The binder covered a largely helical surface of the exocyst complex component Sec6 from flowering plants (Mesangiospermae), where aromatic and aliphatic side chains lay among charged ones.

The target sequence, possibly a single domain of the protein, was: MEAFLEETVVVYVDHFMTQKNYINEDTIERMRLDEEAIMDLFNKYISAFKVENRIRIMSDLRELASAESLDAFTLVYTRILEHQPDCPPDVVEKIIGLREGIPREDAKEVVQECKEIYESSLVRGNPPKKGFVFSRVKSLSASERYI

The starting design, a 67-residue helical minibinder, was: SIEEVEDPDIPPALARRAKKAVRRFLKDPDDPEALEALLDVIRDLMEAGFHKIISFIARLMAAELAQ

Computed backbone of the complex, before any changes:
Amino acid sequence: MEAFLEETVVVYVDHFMTQKNYINEDTIERMRLDEEAIMDLFNKYISAFKVENRIRIMSDLRELASAESLDAFTLVYTRILEHQPDCPPDVVEKIIGLREGIPREDAKEVVQECKEIYESSLVRGNPPKKGFVFSRVKSLSASERYI
Amino acid sequence: SIEEVEDPDIPPALARRAKKAVRRFLKDPDDPEALEALLDVIRDLMEAGFHKIISFIARLMAAELAQ
């Protein structure tokens, strides 16, 4: 069951990163419902604390996708790196590119700031390795053009 | 029964694969081939655009375990 939970999260994140449609409130609600469904399924077999910790990346991605200010993008991205140090800034670039109403120059500034945050985290010795979610996501190794 | 679980939005072929994969996985959850078959079905359901995939899998598991 724990392996199934871990791989389900990887498959979910991979699918999310292949999205081509603009992010809207239906997108955010679907993500919230998916998180609830995983909690409902896996809490029958795994402690609620462990399930919540394993799916935290799903809720963080939902918060990133629904960020209401430019500072919220960098704040949520910093939090993602605390738990998933293998999360490349390309994830922020993809998500912000699917948002409507963000001026292109603001999007570029946020992505650049997230690149600097990521590079700083690598210096601290948090290398992206297998066992974390984003190093196991196939779509991130394929193409950044989906952003 | 797992055979009675339905979702009108899921193609019958994918639903049959999901039921088979769930049964196989629940018989031997430590079998890496059983897990991979289940994950492959989940991937195909996501690629087909279905949004209630985890809930559907949970319903299949609950039905199989109730027997």
């Amino acid at each position: 069951m724990e392996a199934f939970l871990e791989e389900t999260v990887v498959v979910y994140v991979d699918h999310f990163m292949t999205q081509k449609n603009y992010i809207n409130e239906d997108t955010i609600e679907r993500m919230r419902l998916d998180e609830e469904a995983i909690m409902d399924l896996f809490n029958k077999y795994i402690s609620a604390f462990k399930v919540e910790n394993r799916i935290r990346i799903m809720s963080d991605l939902r918060e990133l996708a629904s960020a209401e200010s430019l500072d919220a993008f960098t704040l949520v991205y910093t939090r993602i790196l605390e738990h998933q140090p293998d999360c490349p800034p390309d994830v922020v670039e993809k998500i912000i590119g699917l948002r409507e109403g963000i001026p292109r120059e603001d999007a570029k500034e946020v992505v650049q700031e997230c690149k600097e945050i990521y590079e700083s985290s690598l210096v601290r010795g948090n290398p992206p390795k297998k066992g974390f979610v984003f190093s196991r996501v196939k779509s991130l190794s394929a193409s950044e053009r989906y952003i | 029964s797992i055979e009675e679980v339905e979702d009108p939005d899921i193609p019958p072929a994918l639903a049959r694969r999901a039921k088979k994969a769930v049964r196989r996985f629940l018989k031997d959850p430590d079998d890496p081939e059983a897990l991979e078959a289940l994950l492959d079905v989940i991937r195909d359901l996501m690629e087909a655009g279905f949004h209630k995939i985890i809930s559907f899998i949970a319903r299949l598991m609950a039905a199989e375990l109730a027997q």

All structures and effects on binding were computed rather than measured, and are at best reasonable guesses. Each step introduced mutations into the parent, meaning the best design up to that point.

Step 1 combined L38R in binder helix 2 with M61A in helix 3. Both original residues touched target Phe4, and Met61 also reached target Leu41. The main point about this pair was that it greatly weakened the predicted interaction. The binder could not be placed reliably, perhaps because a charge had entered a hydrophobic contact just as a second side chain there was shortened.

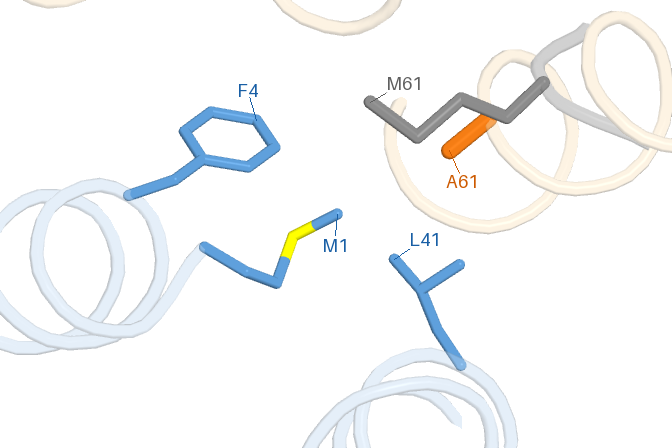
M61A near target Met1, Phe4 and Leu41, with the old side chain gray, the new one orange and target residues blue. Here and below, any dashes link polar atoms that lie close in one sampled model; a bond that most other predictions lack is treated as absent in the text.

Step 2 introduced M46W, K52E and L65V. Binder Met46 lay against target Val11, Tyr12 and His15, whereas binder Lys52 had no consistent partner and Leu65 only grazed target Tyr45. In short, binding was likely better, and the variant became the parent. Trp46 met the same three residues, plausibly covering them more fully with its broad ring, while Glu52 and Val65 merely brushed target Asp34 and Tyr45, respectively. Binder Arg43 also came near the like-charged target Lys138.

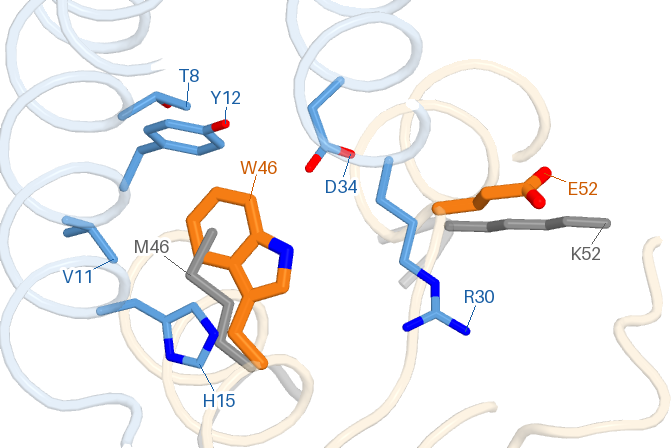
M46W and K52E with target Val11, Tyr12, His15, Arg30 and Asp34.

Step 3 made the single reversion W46M, opposite target Val11, Tyr12 and His15. This mutant looked like a setback in the prediction, so the tryptophan stayed. Methionine kept all three partners, which suggested that the extent of packing mattered and that tryptophan had contributed to the preceding gain.

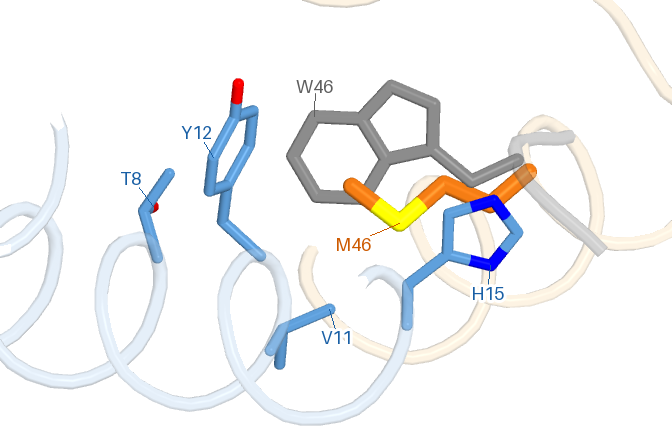
W46M beside target Thr8, Val11, Tyr12 and His15.

Step 4 paired H51Q with S55M in helix 3. Binder His51 rested on target Arg30 and hydrogen-bonded to it, while Ser55 lightly touched target Ala37. In this variant, predicted recognition of the target was much poorer. Gln51 stayed against Arg30 without the hydrogen bond, and Met55 found no lasting contact. The lost bond or the added bulk could have been responsible.

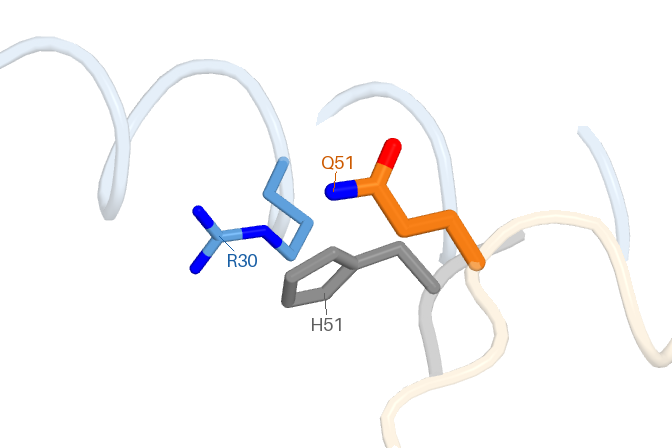
H51Q next to target Arg30.

Step 5 made L39R and W46H in helix 2. Binder Leu39 contacted target Phe4 and Glu7, and Trp46 covered target Val11, Tyr12 and His15. The expected effect was far weaker binding. No dependable arrangement of the complex emerged. Although arginine could in principle pair with Glu7, making both positions more polar probably cost too much hydrophobic packing.

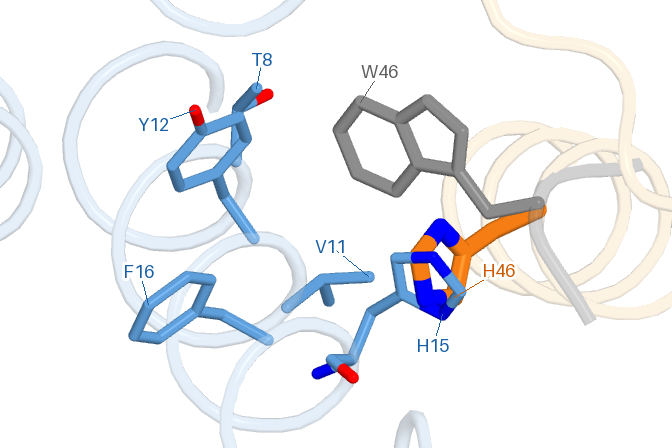
W46H, overlaid on the parent's pose, with target Val11, Tyr12, His15 and Phe16.

Step 6 combined H51S, at the hydrogen-bond partner of target Arg30, with M61F, where methionine touched target Leu41. Together they weakened the modelled interaction. Phe61 reached target Met1 and Phe4 as well as Leu41, but Ser51 lost steady contact with the target, and that loss may have outweighed any benefit from the ring.

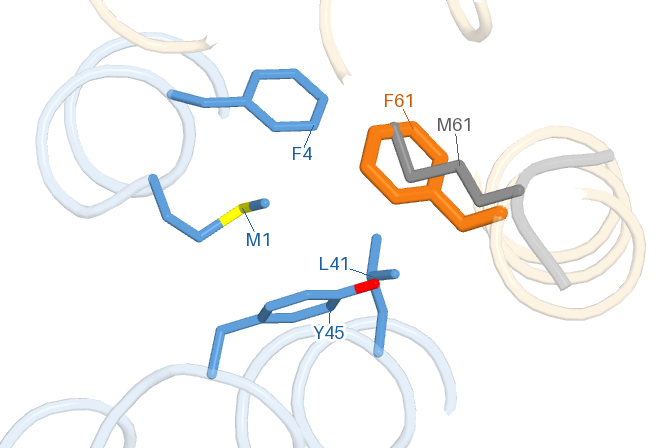
M61F among target Met1, Phe4, Leu41 and Tyr45.

Step 7 introduced L38V, L39S and R43I. Both binder leucines lay against target Phe4, with Leu39 also meeting target Glu7, and binder Arg43 touched target Val11 near Lys138. In brief, predicted binding was much worse. The binder's position became uncertain, suggesting that any relief of charge repulsion could not offset smaller side chains around Phe4.

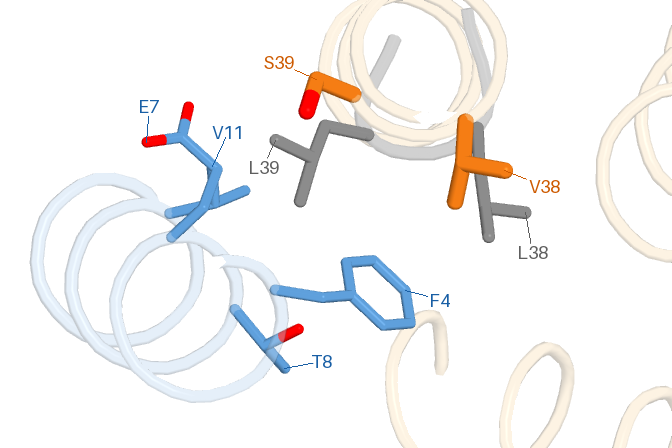
L39S and L38V with target Phe4, Glu7, Thr8 and Val11.

Step 8 comprised F25Y, L38E and E47A. Phe25, in binder helix 1, contacted target Met1 and Phe4; binder Leu38 also met Phe4, and Glu47 skimmed target His15. The mutant looked like a large loss in computed binding. Tyr25 kept its packing and added a hydrogen bond to the Met1 backbone, Ala47 made no stable contact, and Glu38 sat against Phe4. The cost of stripping water from a carboxylate beside that ring was a likely cause, although it was not isolated.

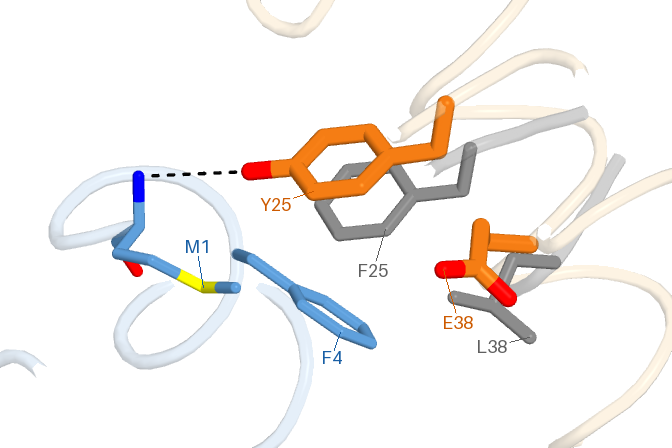
F25Y and L38E beside target Met1 and Phe4.

Step 9 joined W46M, facing target Val11, Tyr12 and His15, with A58D, where the helix 3 alanine touched target Leu41. Predicted recognition was better in this variant, and both mutations were carried forward. Met46 kept the same partners. Asp58 stayed against Leu41 and formed a salt bridge with target Lys44, while binder Ile57 gained contact with Leu41. Because W46M alone had been unfavorable in the same parent, the gain could be assigned to A58D, probably through the new charge pair.

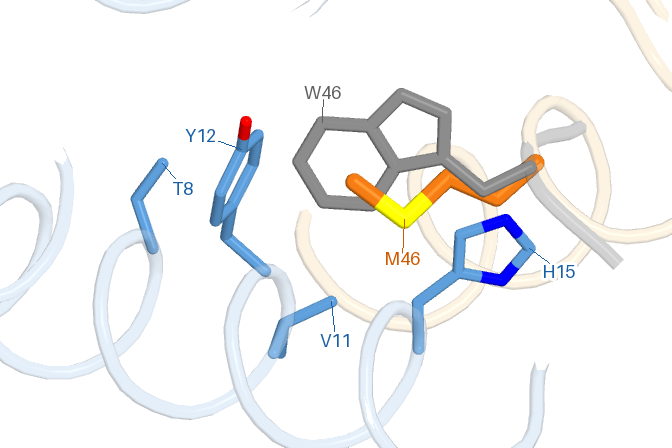
W46M with target Thr8, Val11, Tyr12 and His15.

Step 10 made L38I and R43K, at binder residues touching target Phe4 and Val11, respectively. Binding was expected to be neither stronger nor weaker, and the parent was retained. Both contacts persisted, with Lys43 near the like-charged target Lys138. Preserving hydrophobic bulk at one position and a long, basic side chain at the other apparently sufficed.

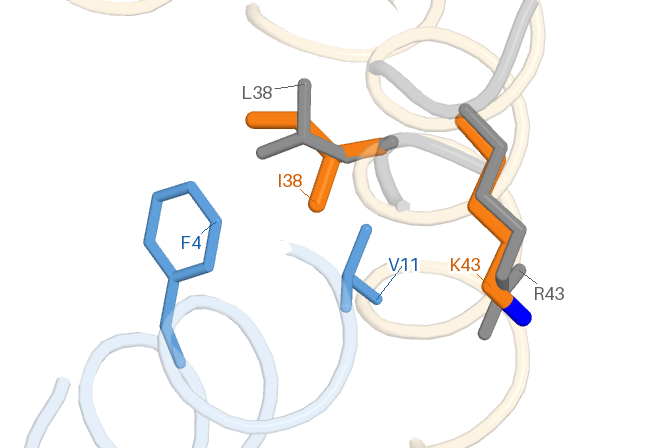
R43K and L38I with target Phe4 and Val11.

Step 11 introduced L38D, L39A and I42Q. All three original helix 2 residues pressed against target Phe4, and Leu39 also met target Glu7. The key result was a severe weakening of the predicted interaction. No trustworthy bound arrangement remained, consistent with the ring needing nonpolar neighbors of adequate size.

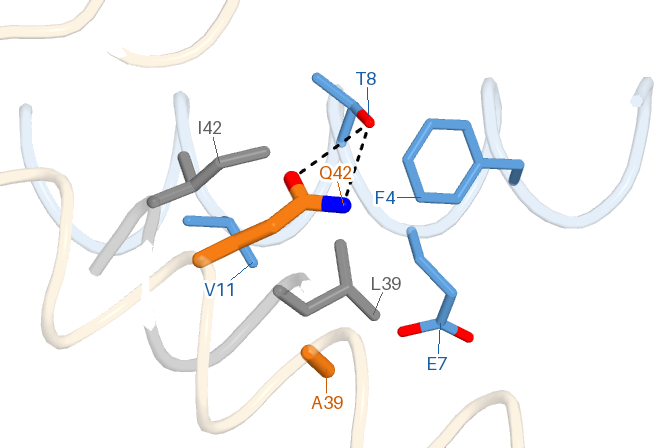
I42Q and L39A near target Phe4, Glu7, Thr8 and Val11.

Step 12 altered helix 3 through I54V, S55F and D58M. Binder Ile54 contacted target Ala37, Ile38 and Leu41, Ser55 grazed target Ala37, and Asp58 touched target Leu41 while pairing with Lys44. Put briefly, modelled binding was far worse. The complex was too uncertain for contacts to be assigned. Removal of the salt bridge, reduced packing at position 54 and crowding at position 55 were all possible contributors.

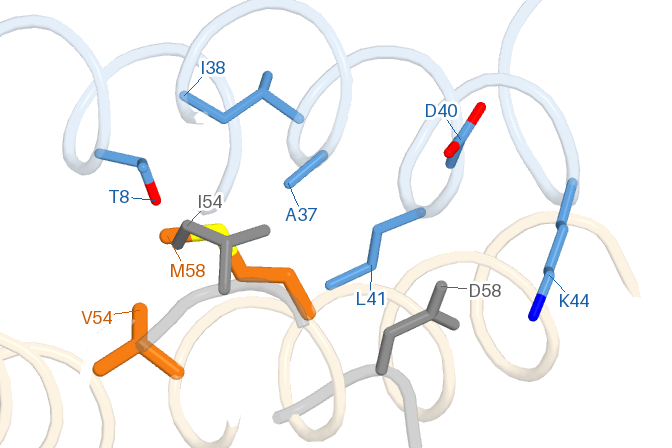
D58M and I54V, overlaid on the parent's pose, with target Ala37, Ile38, Leu41 and Lys44.

Step 13 was the single mutation L35W, at a helix 2 leucine lying against target Ala3 and Phe4. In the prediction, this mutant looked like a major setback. Trp35 kept both partners and added target Glu7. Elsewhere, binder Phe25 and Pro29 reached target Tyr45, and binder Leu39 reached target Val11. However, binder Ile42 lost target Phe4, and Ile57 and Asp58 lost target Leu41. The bulky ring seemed to shift the binder, creating new contacts at the expense of central ones.

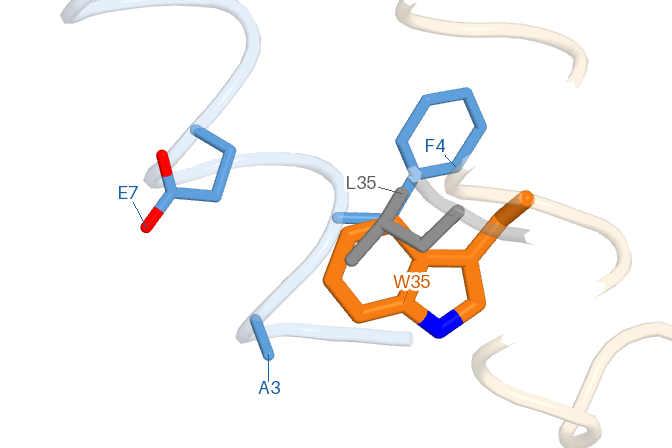
L35W against target Ala3, Phe4 and Glu7.

Step 14 made the reversion V65L near the binder's C terminus, where valine had only marginal contact with target Tyr45. Predicted recognition was essentially unchanged, and Val65 was kept. Leucine rested more fully on the tyrosine, so this contact appeared to contribute little.

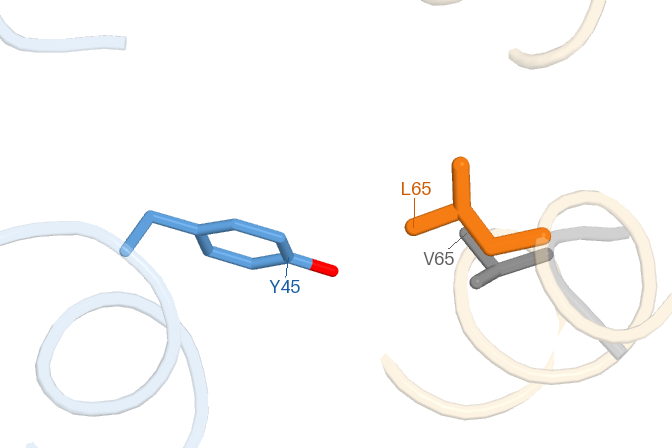
V65L beside target Tyr45.

Step 15 introduced L45G at a helix 2 residue with no consistent target contact. The expected effect was stronger binding, and the variant became the parent. Gly45 did not engage the target either, but binder Phe50 now lay against target Thr8, Tyr12 and Asp34. Binder Met46 gave up target Val11 and Tyr12, and binder His51 no longer packed against target Arg30. Removing the leucine may have provided room or flexibility near the junction of helices 2 and 3, letting Phe50 settle onto the target.

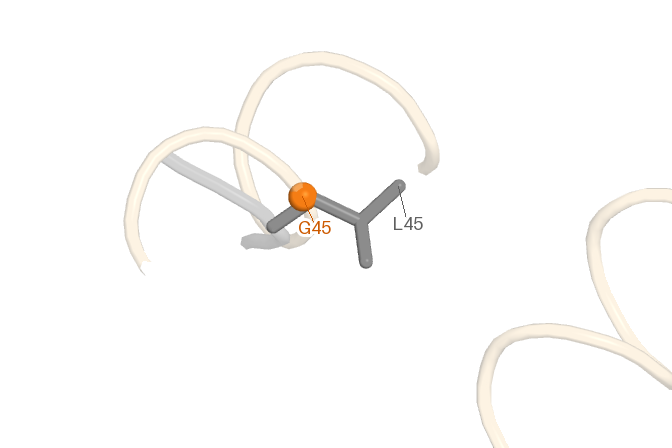
L45G, with no target residue close enough to be drawn.

Step 16 paired M61F with A66R. Binder Met61 now touched target Met1 and Tyr45, while Ala66 had no regular partner. The pair left the predicted interaction about where it was and was not adopted. Phe61 added target Phe4 and Leu41, Arg66 remained unengaged, and binder Glu52 formed a salt bridge with target Arg30. Binder Ile57 lost target Leu41, so gains and losses may have cancelled.

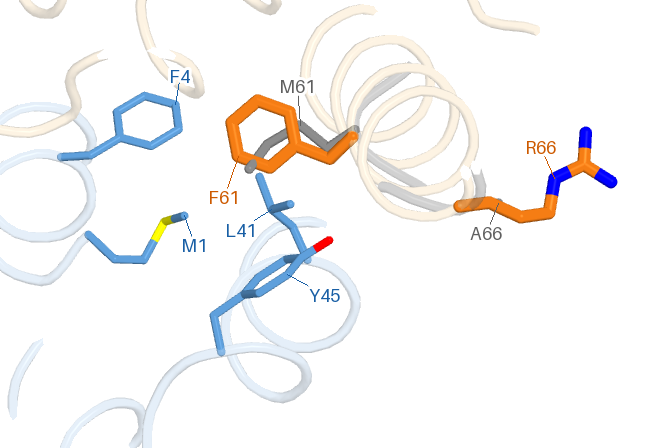
M61F and A66R with target Met1, Phe4, Leu41 and Tyr45.

Step 17 combined L39F, M61K and A62S. Binder Leu39 contacted target Phe4 and Glu7, Met61 met target Met1 and Tyr45, and Ala62 brushed target Lys44 and Tyr45. In short, predicted binding was much worse. The binder could not be positioned with confidence. A lysine among nonpolar neighbors or an oversized residue beside Phe4 could have explained this, but the mutations were not separated.

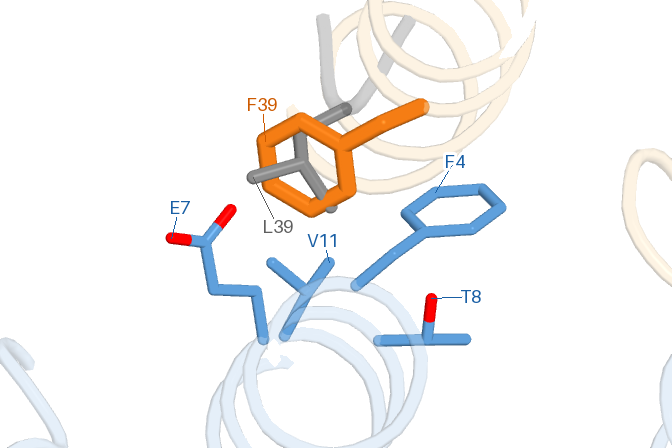
L39F near target Phe4, Glu7, Thr8 and Val11.

The best design overall came from step 15. It carried L45G, K52E, A58D and L65V, had a confidently modelled interface, and was predicted to bind far better than the starting design.

Its sequence was: SIEEVEDPDIPPALARRAKKAVRRFLKDPDDPEALEALLDVIRDGMEAGFHEIISFIDRLMAAEVAQ

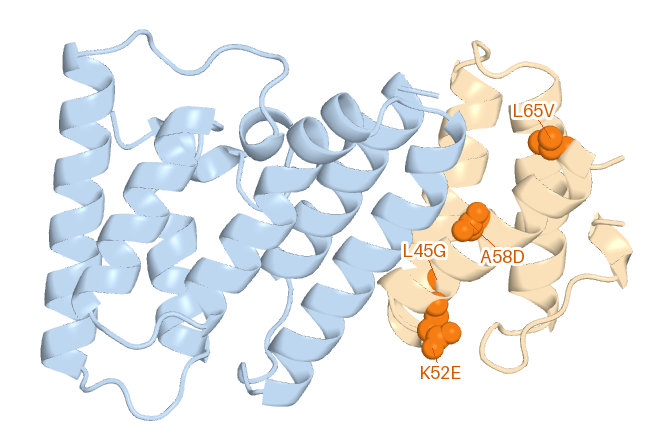
The final complex, with the target pale blue, the binder pale orange and the side chains that differ from the start as orange spheres.

Taken together, the predictions favored a hydrophobic enclosure for target Phe4, built from binder Phe25, Leu35, Leu38, Leu39 and Ile42. Medium-sized aliphatic side chains suited the helix 2 positions, with isoleucine tolerated at 38. On helix 3, the favored arrangement placed Ile54 and Ile57 against target Leu41, an aspartate at 58 opposite target Lys44, and a nonpolar methionine or phenylalanine at 61 near target Met1 and Tyr45.

At the other end of the site, tryptophan was preferred over methionine at binder position 46 while leucine occupied 45, but it was not tested alongside Asp58 or Gly45. With glycine at 45, the ring of binder Phe50 contacted target Thr8, Tyr12, Asp34, Ile38 and Met58, and binder His51 hydrogen-bonded to target Asp34. The predictions disfavored tryptophan at binder position 35. On the less direct evidence of combined mutations, they also disfavored charged or small residues around target Phe4, replacement of binder His51, bulky residues at 55, and alanine or lysine at 61.